# Editing a nanobody against a TOBE domain-containing protein

The target is a TOBE domain-containing protein from Bradyrhizobium: MAEFIGESNLICGRVTGGGRITMTGNRSIAVPAGAWDEGSELTLMVRPEKIRLAGAHDTVADGVNDLSGEVASVSFVGGMTRVTVKVENSLTITAKMMSERAESRVQPGAPVRLCWSPTDMVVLKE

The starting nanobody, numbered sequentially rather than by an antibody scheme: QVQLVETGGGLVQPGGSLRLSCTASGFTGIIFVMTWYRQAPGKQRELVAVILRRTGGTNYTDSVRGRFTISRDNTKNMVYLQMNSLKPEDTAVYYCNVNNSASWGQGTQVTVSS

The predicted pose of the binder on its target:
Amino acid sequence: MAEFIGESNLICGRVTGGGRITMTGNRSIAVPAGAWDEGSELTLMVRPEKIRLAGAHDTVADGVNDLSGEVASVSFVGGMTRVTVKVENSLTITAKMMSERAESRVQPGAPVRLCWSPTDMVVLKE
Amino acid sequence: QVQLVETGGGLVQPGGSLRLSCTASGFTGIIFVMTWYRQAPGKQRELVAVILRRTGGTNYTDSVRGRFTISRDNTKNMVYLQMNSLKPEDTAVYYCNVNNSASWGQGTQVTVSS
């Protein structure tokens, strides 16, 4: 758990049933399986390497999280490409991938979908 | 609009201590989590410490665990980072954040050198 803090995305919200939370911007995501009481607050962490970027017409598997956003920045460090995506005014999510796998048309202002499995998330203890 | 103001940075010798403060203003809604990040020259911004709203539960990156303590004032939108036993590798600009927002302050410079 502690090792994920260094390069991690934090996502917060309240449990709304069905294995989901609703975030502050009214978007809903699936979270890891657990005995979560409806209405309780969860804070979850997901590593940038577990986030995949998808285009508007890509098919996303059932049970995979799928958030629309806008690319805020693209940076290149040590053979890796980091893409920071603004989901809403209040949330930023970062994806990180090997540069040879990064799409060359991803640029600031571009619409993008963020996809990841809820099983790659870690719930921070409260 | 969210505004974040970090203070308390400075120059300190190895083994020294500093206390950083962050004021969040212009925020509407519930603050679920408050965080400290840092960015060293030529490096990406990294998460340092997390404090959760409901329980006050905390988490730290391994390199600062046992040396840094994150805390908050529940009556104000303020978060603190007590930094003890400082090392040269802690040299960075430190930033706070609330709810992992897209808004960032100017940060506060911490420099640890003899």
């Amino acid at each position: 758990m502690a090792e994920f803090i260094g390069e991690s995305n934090l996502i917060c919200g309240r449990v709304t049933g069905g294995g989901r939370i609703t975030m502050t911007g009214n978007r809903s995501i699936a979270v890891p399986a657990g005995a979560w009481d409806e209405g309780s607050e969860l804070t979850l962490m997901v590593r940038p390497e577990k986030i995949r970027l998808a285009g508007a017409h890509d098919t996303v598997a059932d049970g995979v999280n799928d958030l629309s956003g806008e690319v805020a920045s693209v940076s290149f460090v040590g053979g890796m490409t980091r893409v920071t995506v603004k989901v809403e005014n209040s949330l930023t999510i970062t994806a990180k991938m090997m540069s040879e796998r990064a799409e060359s048309r991803v640029q600031p202002g571009a619409p993008v979908r963020l996809c990841w499995s809820p099983t790659d998330m870690v719930v921070l203890k409260e | 609009q969210v505004q974040l103001v970090e203070t308390g940075g400075g120059l300190v010798q190895p083994g020294g201590s500093l206390r950083l403060s962050c004021t969040a203003s212009g925020f509407t809604g519930i603050i679920f989590v408050m965080t400290w990040y840092r960015q060293a020259p030529g490096k990406q911004r990294e998460l340092v410490a997390v404090i959760l709203r409901r329980t006050g539960g905390t988490n730290y990156t391994d390199s600062v665990r046992g040396r840094f303590t994150i805390s908050r004032d529940n009556t104000k939108n303020m978060v603190y980072l007590q930094m003890n036993s400082l090392k040269p590798e802690d040299t960075a600009v430190y930033y706070c954040n609330v709810n992992n927002s897209a808004s960032w302050g100017q940060g506060t410079q911490v420099t640890v050198s003899s």

All structures and binding effects here are computed, and however reasonable they look, none has been measured.

## N100→R

Problem: The binder's N100, in CDR3, rests on target L10 and hydrogen-bonds to the backbone of target L10 and T92. What does N100→R do?

Solution: Predicted affinity decreases, so the starting design remains the parent sequence, the best so far. The variant cannot be placed reliably on the target. Arginine is probably too long to reproduce the short amide's hydrogen bonding.

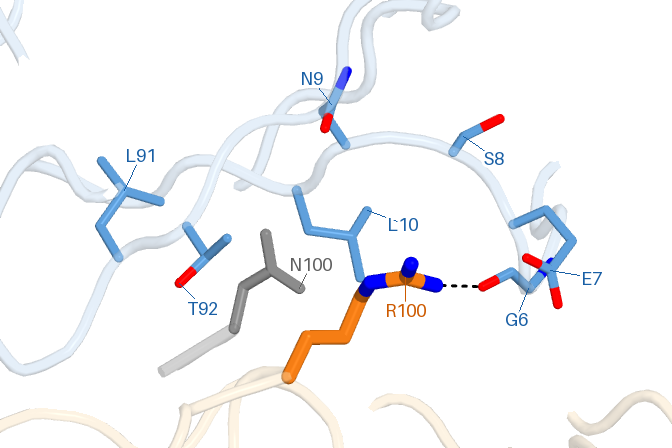
N100→R near target L10, L91 and T92, with the old side chain gray, the new one orange and target residues blue. In every panel, a dashed line is a polar contact in that particular model; the description keeps to bonds found in a majority of the models.

## V50→P + R53→H + N100→D

Problem: In CDR2, V50 lies against target L10, while R53 forms a salt bridge with target E41 near the like-charged target R14. N100 bonds to the target's backbone. How does V50→P + R53→H + N100→D fare?

Solution: The predicted effect is negative, and no dependable complex emerges. Proline may distort the backbone, histidine may weaken the salt bridge, and aspartate lacks asparagine's side-chain donor. Their effects cannot be separated, and none is kept.

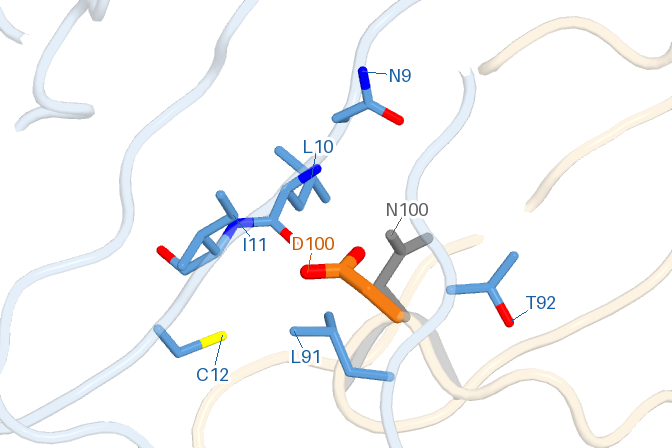
N100→D overlaid on the parent's pose, near target L10 and T92.

## N99→W

Problem: N99, in CDR3, only grazes target C12, T24, S90 and L91. What follows from N99→W?

Solution: Predicted affinity falls and the edit is dropped. The binding pose becomes uncertain, suggesting that these light contacts leave too little room for tryptophan's double ring.

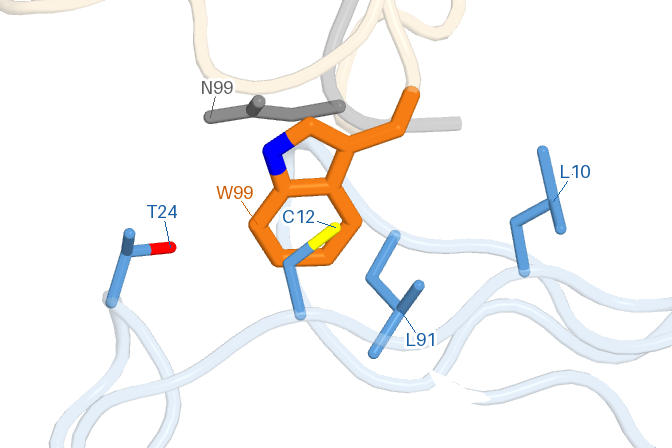
N99→W beside target L10, C12, T24 and L91.

## L52→E

Problem: L52, in CDR2, sits against target T43 and L124. How does L52→E affect the complex?

Solution: The edit is discarded, as its predicted effect is negative. No trustworthy pose is found. Glutamate gives up leucine's nonpolar surface and may bring an unwelcome negative charge near target E41 and E126.

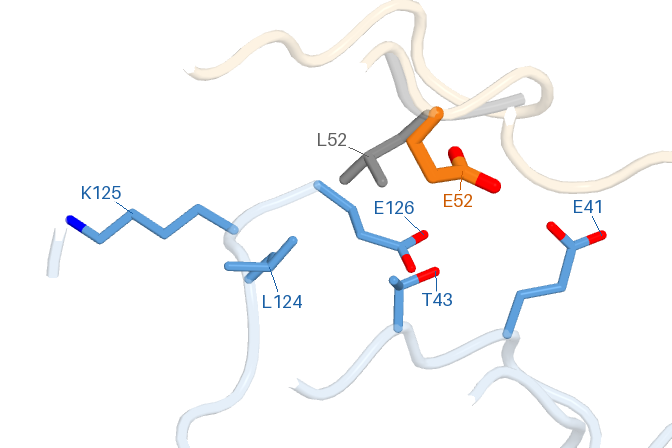
L52→E overlaid on the parent's pose, near target T43, L124 and E126.

## N99→F

Problem: N99 brushes target C12, T24, S90 and L91. What happens with N99→F?

Solution: Predicted affinity decreases, and asparagine stays. As with tryptophan, the pose is unresolved, so even a single rigid ring may crowd this site.

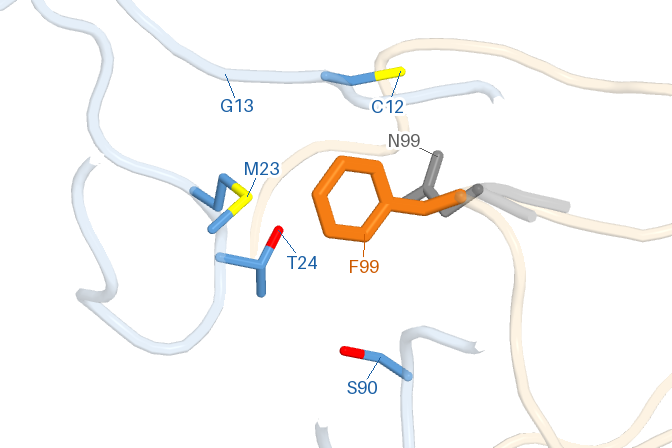
N99→F beside target C12, T24 and S90.

## T55→D

Problem: T55, in CDR2, makes faint contact with E126, the last residue of the target sequence. What is the effect of T55→D?

Solution: Predicted affinity is essentially unchanged, and the edit is not adopted. Aspartate lies more fully against E126 but puts two negative charges together. The added contact and the repulsion may cancel.

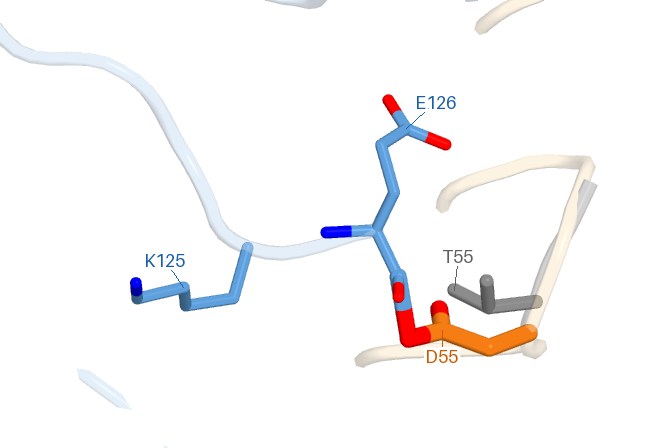
T55→D next to target K125 and E126.

## F32→I + T35→N + S101→N

Problem: In CDR1, F32 covers target C12, R14, T24 and E41, while T35 skims target L10. S101, in CDR3, leans on target S90. What comes of F32→I + T35→N + S101→N?

Solution: The predicted effect is negative, so all three are set aside. The variant has no clear binding position. Losing the broad phenylalanine ring is a plausible cause, but either other edit could contribute.

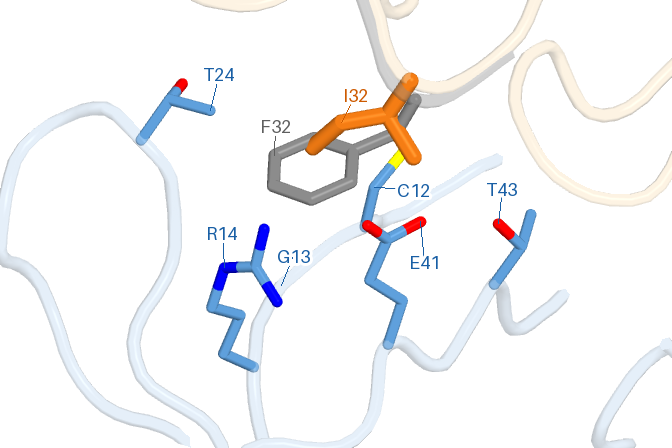
F32→I overlaid on the parent's pose, near target C12, R14, T24 and E41.

## V50→M

Problem: V50 makes a nonpolar contact with target L10. How does V50→M compare?

Solution: Predicted affinity drops, and valine is retained. The complex cannot be modelled with confidence. Methionine is also nonpolar, so its greater length and flexibility are the likelier difficulty.

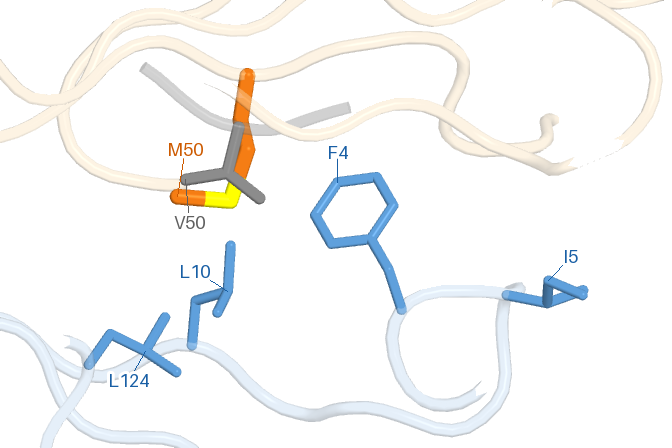
V50→M among target F4, L10 and L124.

## L52→Y

Problem: L52 touches target T43 and L124. What does L52→Y change?

Solution: With a negative predicted effect, the edit goes no further. The pose is again unreliable, perhaps because a wide, rigid ring cannot settle where leucine fits.

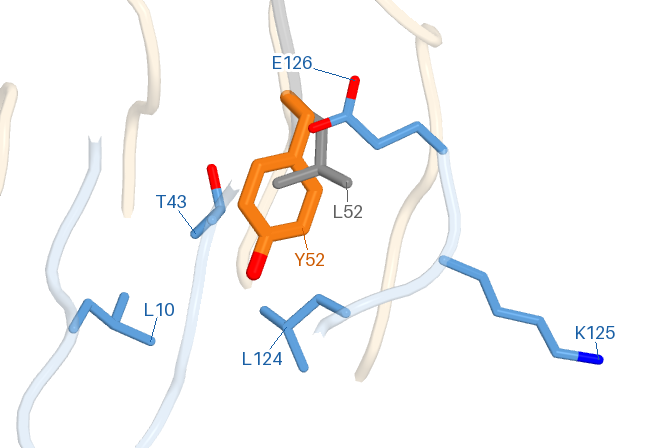
L52→Y overlaid on the parent's pose, near target T43 and L124.

## N100→F

Problem: N100 contacts target L10 and bonds to the backbone at target L10 and T92. What results from N100→F?

Solution: Predicted affinity decreases, leaving the parent sequence as it is. No convincing pose appears. The ring cannot make asparagine's side-chain hydrogen bonds, and every replacement tried here is consistent with a need for that compact amide.

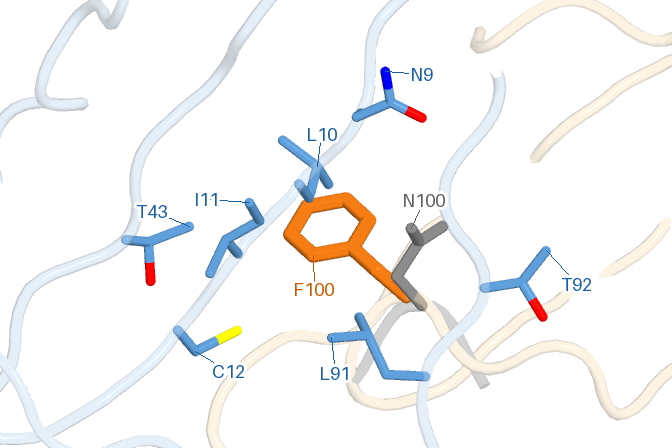
N100→F overlaid on the parent's pose, near target L10, L91 and T92.

## N99→Q

Problem: N99 sits lightly against target C12, T24, S90 and L91. How does N99→Q perform?

Solution: The predicted effect is neutral, and the edit is not kept. Glutamine still grazes all but L91. Elsewhere, the binder's F32 loses target T24, and its N100 loses its packing and hydrogen bond with target L10. A flexible amide seems easier to accommodate than a ring, though these losses do not explain the even result.

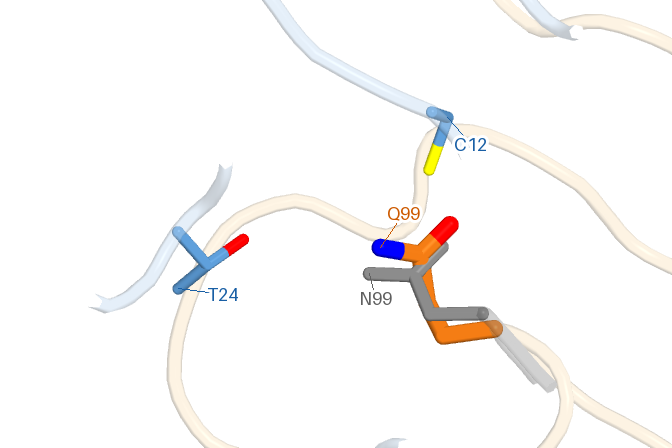
N99→Q near target C12 and T24.

## F32→W + T35→Q + N99→S

Problem: F32 spans target C12, R14, T24 and E41, T35 just reaches target L10, and N99 brushes target C12, T24, S90 and L91. What does F32→W + T35→Q + N99→S yield?

Solution: Predicted affinity declines, and none of the edits survives. The pose is undetermined. Enlarging two CDR1 residues may crowd the interface, but serine's part cannot be excluded.

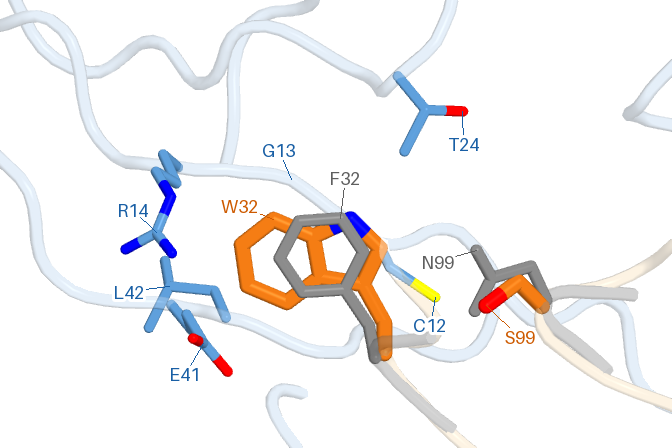
F32→W and N99→S overlaid on the parent's pose, near target C12, R14, T24 and E41.

## T55→F

Problem: T55 scarcely reaches target E126. What happens with T55→F?

Solution: Predicted affinity increases greatly, and this variant becomes the parent sequence. F55 lies against E126 and hydrogen-bonds to it through the binder's backbone. The ring probably supplies contact without aspartate's repulsion, and may position the loop for that bond.

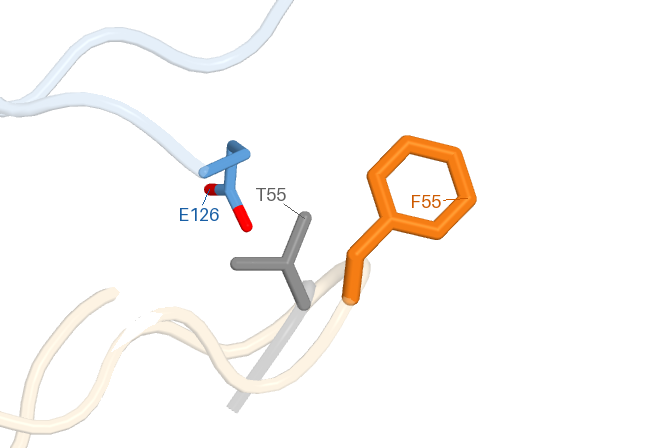
T55→F beside target E126.

## L52→F

Problem: L52 now contacts target E126 as well as T43 and L124. What is the result of L52→F?

Solution: The predicted effect is strongly negative, and leucine stays. No credible pose remains. Since tyrosine also fares poorly, the likely obstacle is the ring's shape rather than a hydroxyl group.

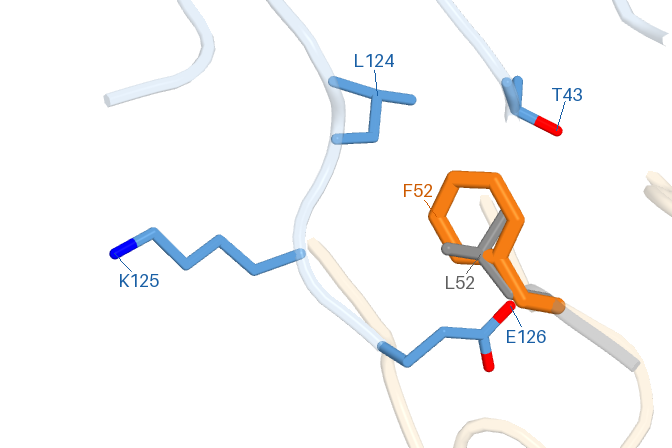
L52→F overlaid on the parent's pose, near target T43, L124 and E126.

## A102→V

Problem: A102, in CDR3, lightly touches target S90, L91 and T92. What does A102→V do?

Solution: Predicted affinity holds about steady, so the edit is left out. Valine nestles against target N89, S90 and L91, while the binder's framework residue T61 loses target F4. The local gain may be offset by that loss.

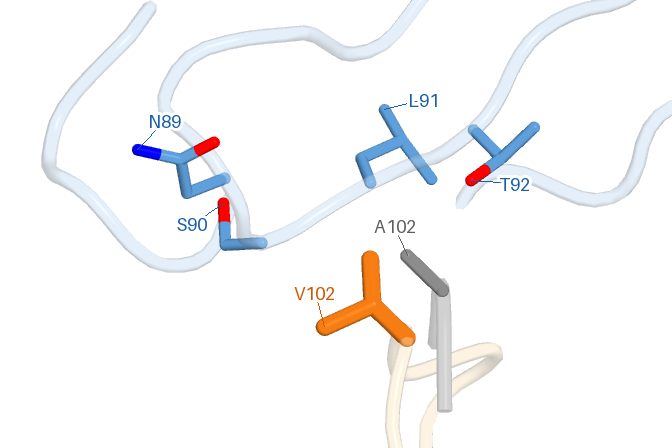
A102→V near target N89, S90, L91 and T92.

## A102→F

Problem: Starting from the same slight contacts with target S90, L91 and T92, how does A102→F fare?

Solution: The predicted effect is again neutral, and alanine remains. F102 reaches target A72, K86, S90 and T92 and forms a backbone-to-backbone hydrogen bond with S90, but the binder's L47 loses target L10. The site evidently has room, although filling it may shift contacts elsewhere.

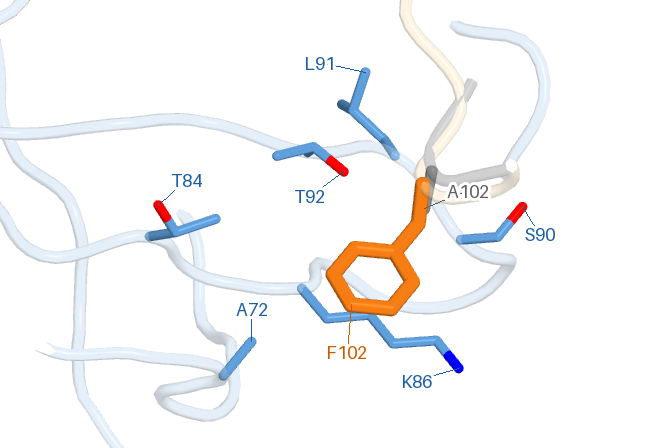
A102→F near target A72, K86, S90 and T92.

## F55→Y

Problem: F55 rests on target E126 and bonds to it through its own backbone. What follows from F55→Y?

Solution: Predicted affinity hardly moves, and phenylalanine is retained. Tyrosine preserves both interactions, while the binder's N100 loses contact with target L91. The extra hydroxyl appears to add nothing useful.

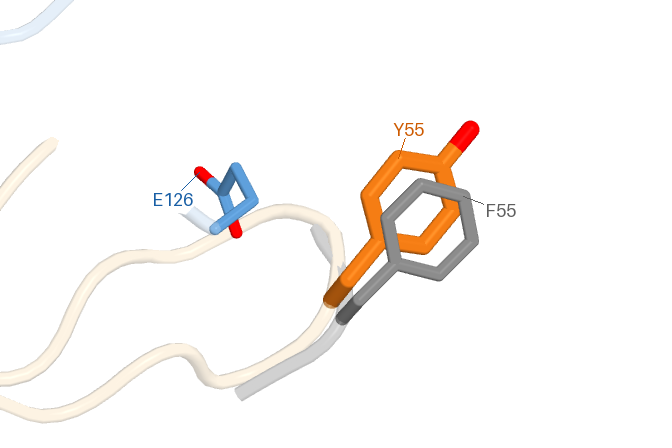
F55→Y beside target E126.

## S101→G

Problem: In the present parent sequence, S101 only skims target S90. What is the effect of S101→G?

Solution: The predicted effect is positive, and the edit joins F55 in the parent sequence. Glycine grazes target S90 and T92, while the binder's F32 loses target G13 and R14 and its V33 loses target T43. These contacts do not explain the gain. Glycine may let CDR3 adopt a less strained backbone.

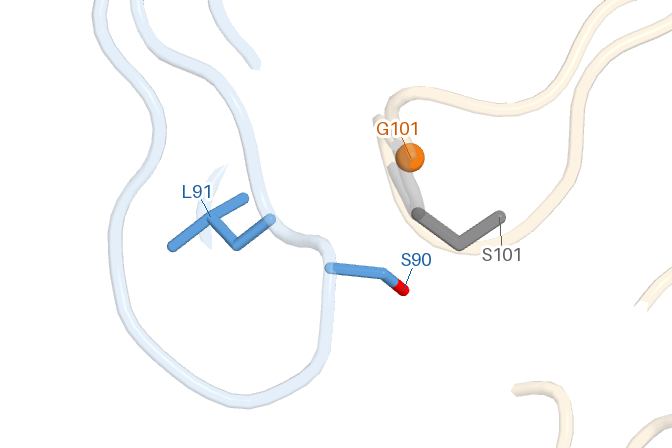
S101→G near target S90 and L91.

## L52→R + F55→T + A102→F

Problem: L52 touches target T43, L124 and E126, F55 lies against and bonds to target E126, and A102 shares a backbone hydrogen bond with target S90. How does L52→R + F55→T + A102→F compare?

Solution: Predicted affinity increases, and all three edits are carried forward. R52 forms a salt bridge with target E126 and a hydrogen bond to the backbone of target L124. The restored T55 hydrogen-bonds to E126, and F102 settles against target A72 and K86.

Elsewhere, the binder's R54 gains a salt bridge with target E41, N59 bonds to the backbone of target K125, F32 regains target G13, and R53 no longer sits near the like-charged target R14. Binder V50 loses target L10, and binder L47 loses a backbone bond with target G6.

A flexible, positive side chain at 52 plausibly suits the target's acidic end better than glutamate or a ring does. Still, no variant isolates arginine, and A102→F was neutral in an earlier parent, so the credit belongs to the combination.

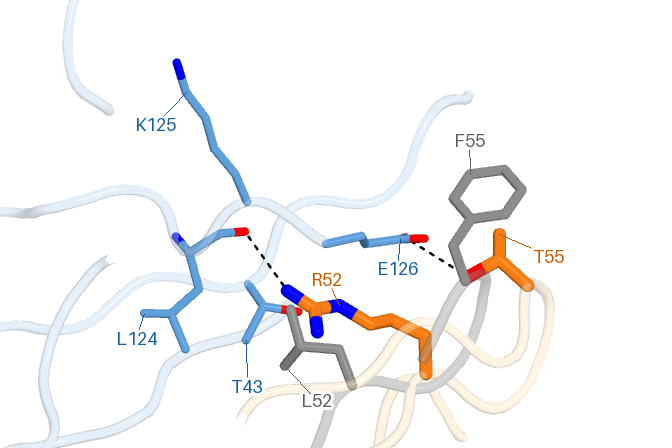
L52→R and F55→T near target T43, L124, K125 and E126.

## What this target wants from a binder

The best design differs from the start by L52→R + S101→G + A102→F. Its predicted affinity is far higher, and its modelled interface is confident.

Its sequence is: QVQLVETGGGLVQPGGSLRLSCTASGFTGIIFVMTWYRQAPGKQRELVAVIRRRTGGTNYTDSVRGRFTISRDNTKNMVYLQMNSLKPEDTAVYYCNVNNGFSWGQGTQVTVSS

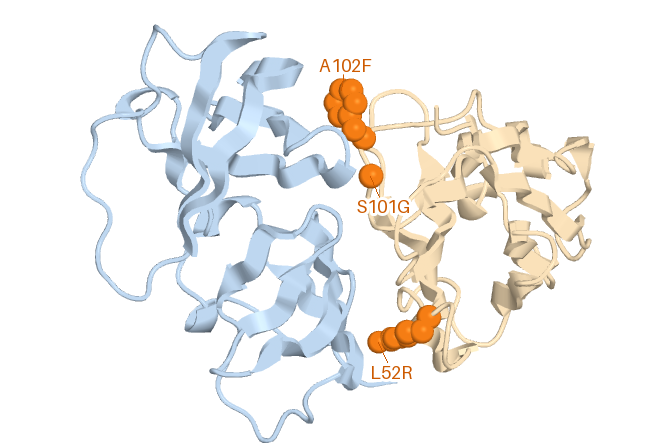
The final complex, with the target pale blue, the binder pale orange and side chains that differ from the start as orange spheres.

In CDR3, the predictions favor asparagine at 100 for hydrogen bonding to the target's backbone at L10 and T92, with glycine beside it at 101. Position 99 suits an amide, and N99 bonds to target T24 in the final model. Position 102 accepts small or large nonpolar side chains.

In CDR2, they favor engaging the target's E126, either with an aromatic ring at 55 alongside L52, or with R52 and T55 in the final combination. R54 pairs with target E41.

Nonpolar contact comes from the binder's F32, spread over target C12, G13, R14, M23 and E41, and from its L47 and V50 against target F4. Phenylalanine at 32 is worth keeping, though it was only ever replaced alongside other edits.

The predictions argue against rings at 52, 99 and 100, glutamate at 52, arginine at 100 and methionine at 50.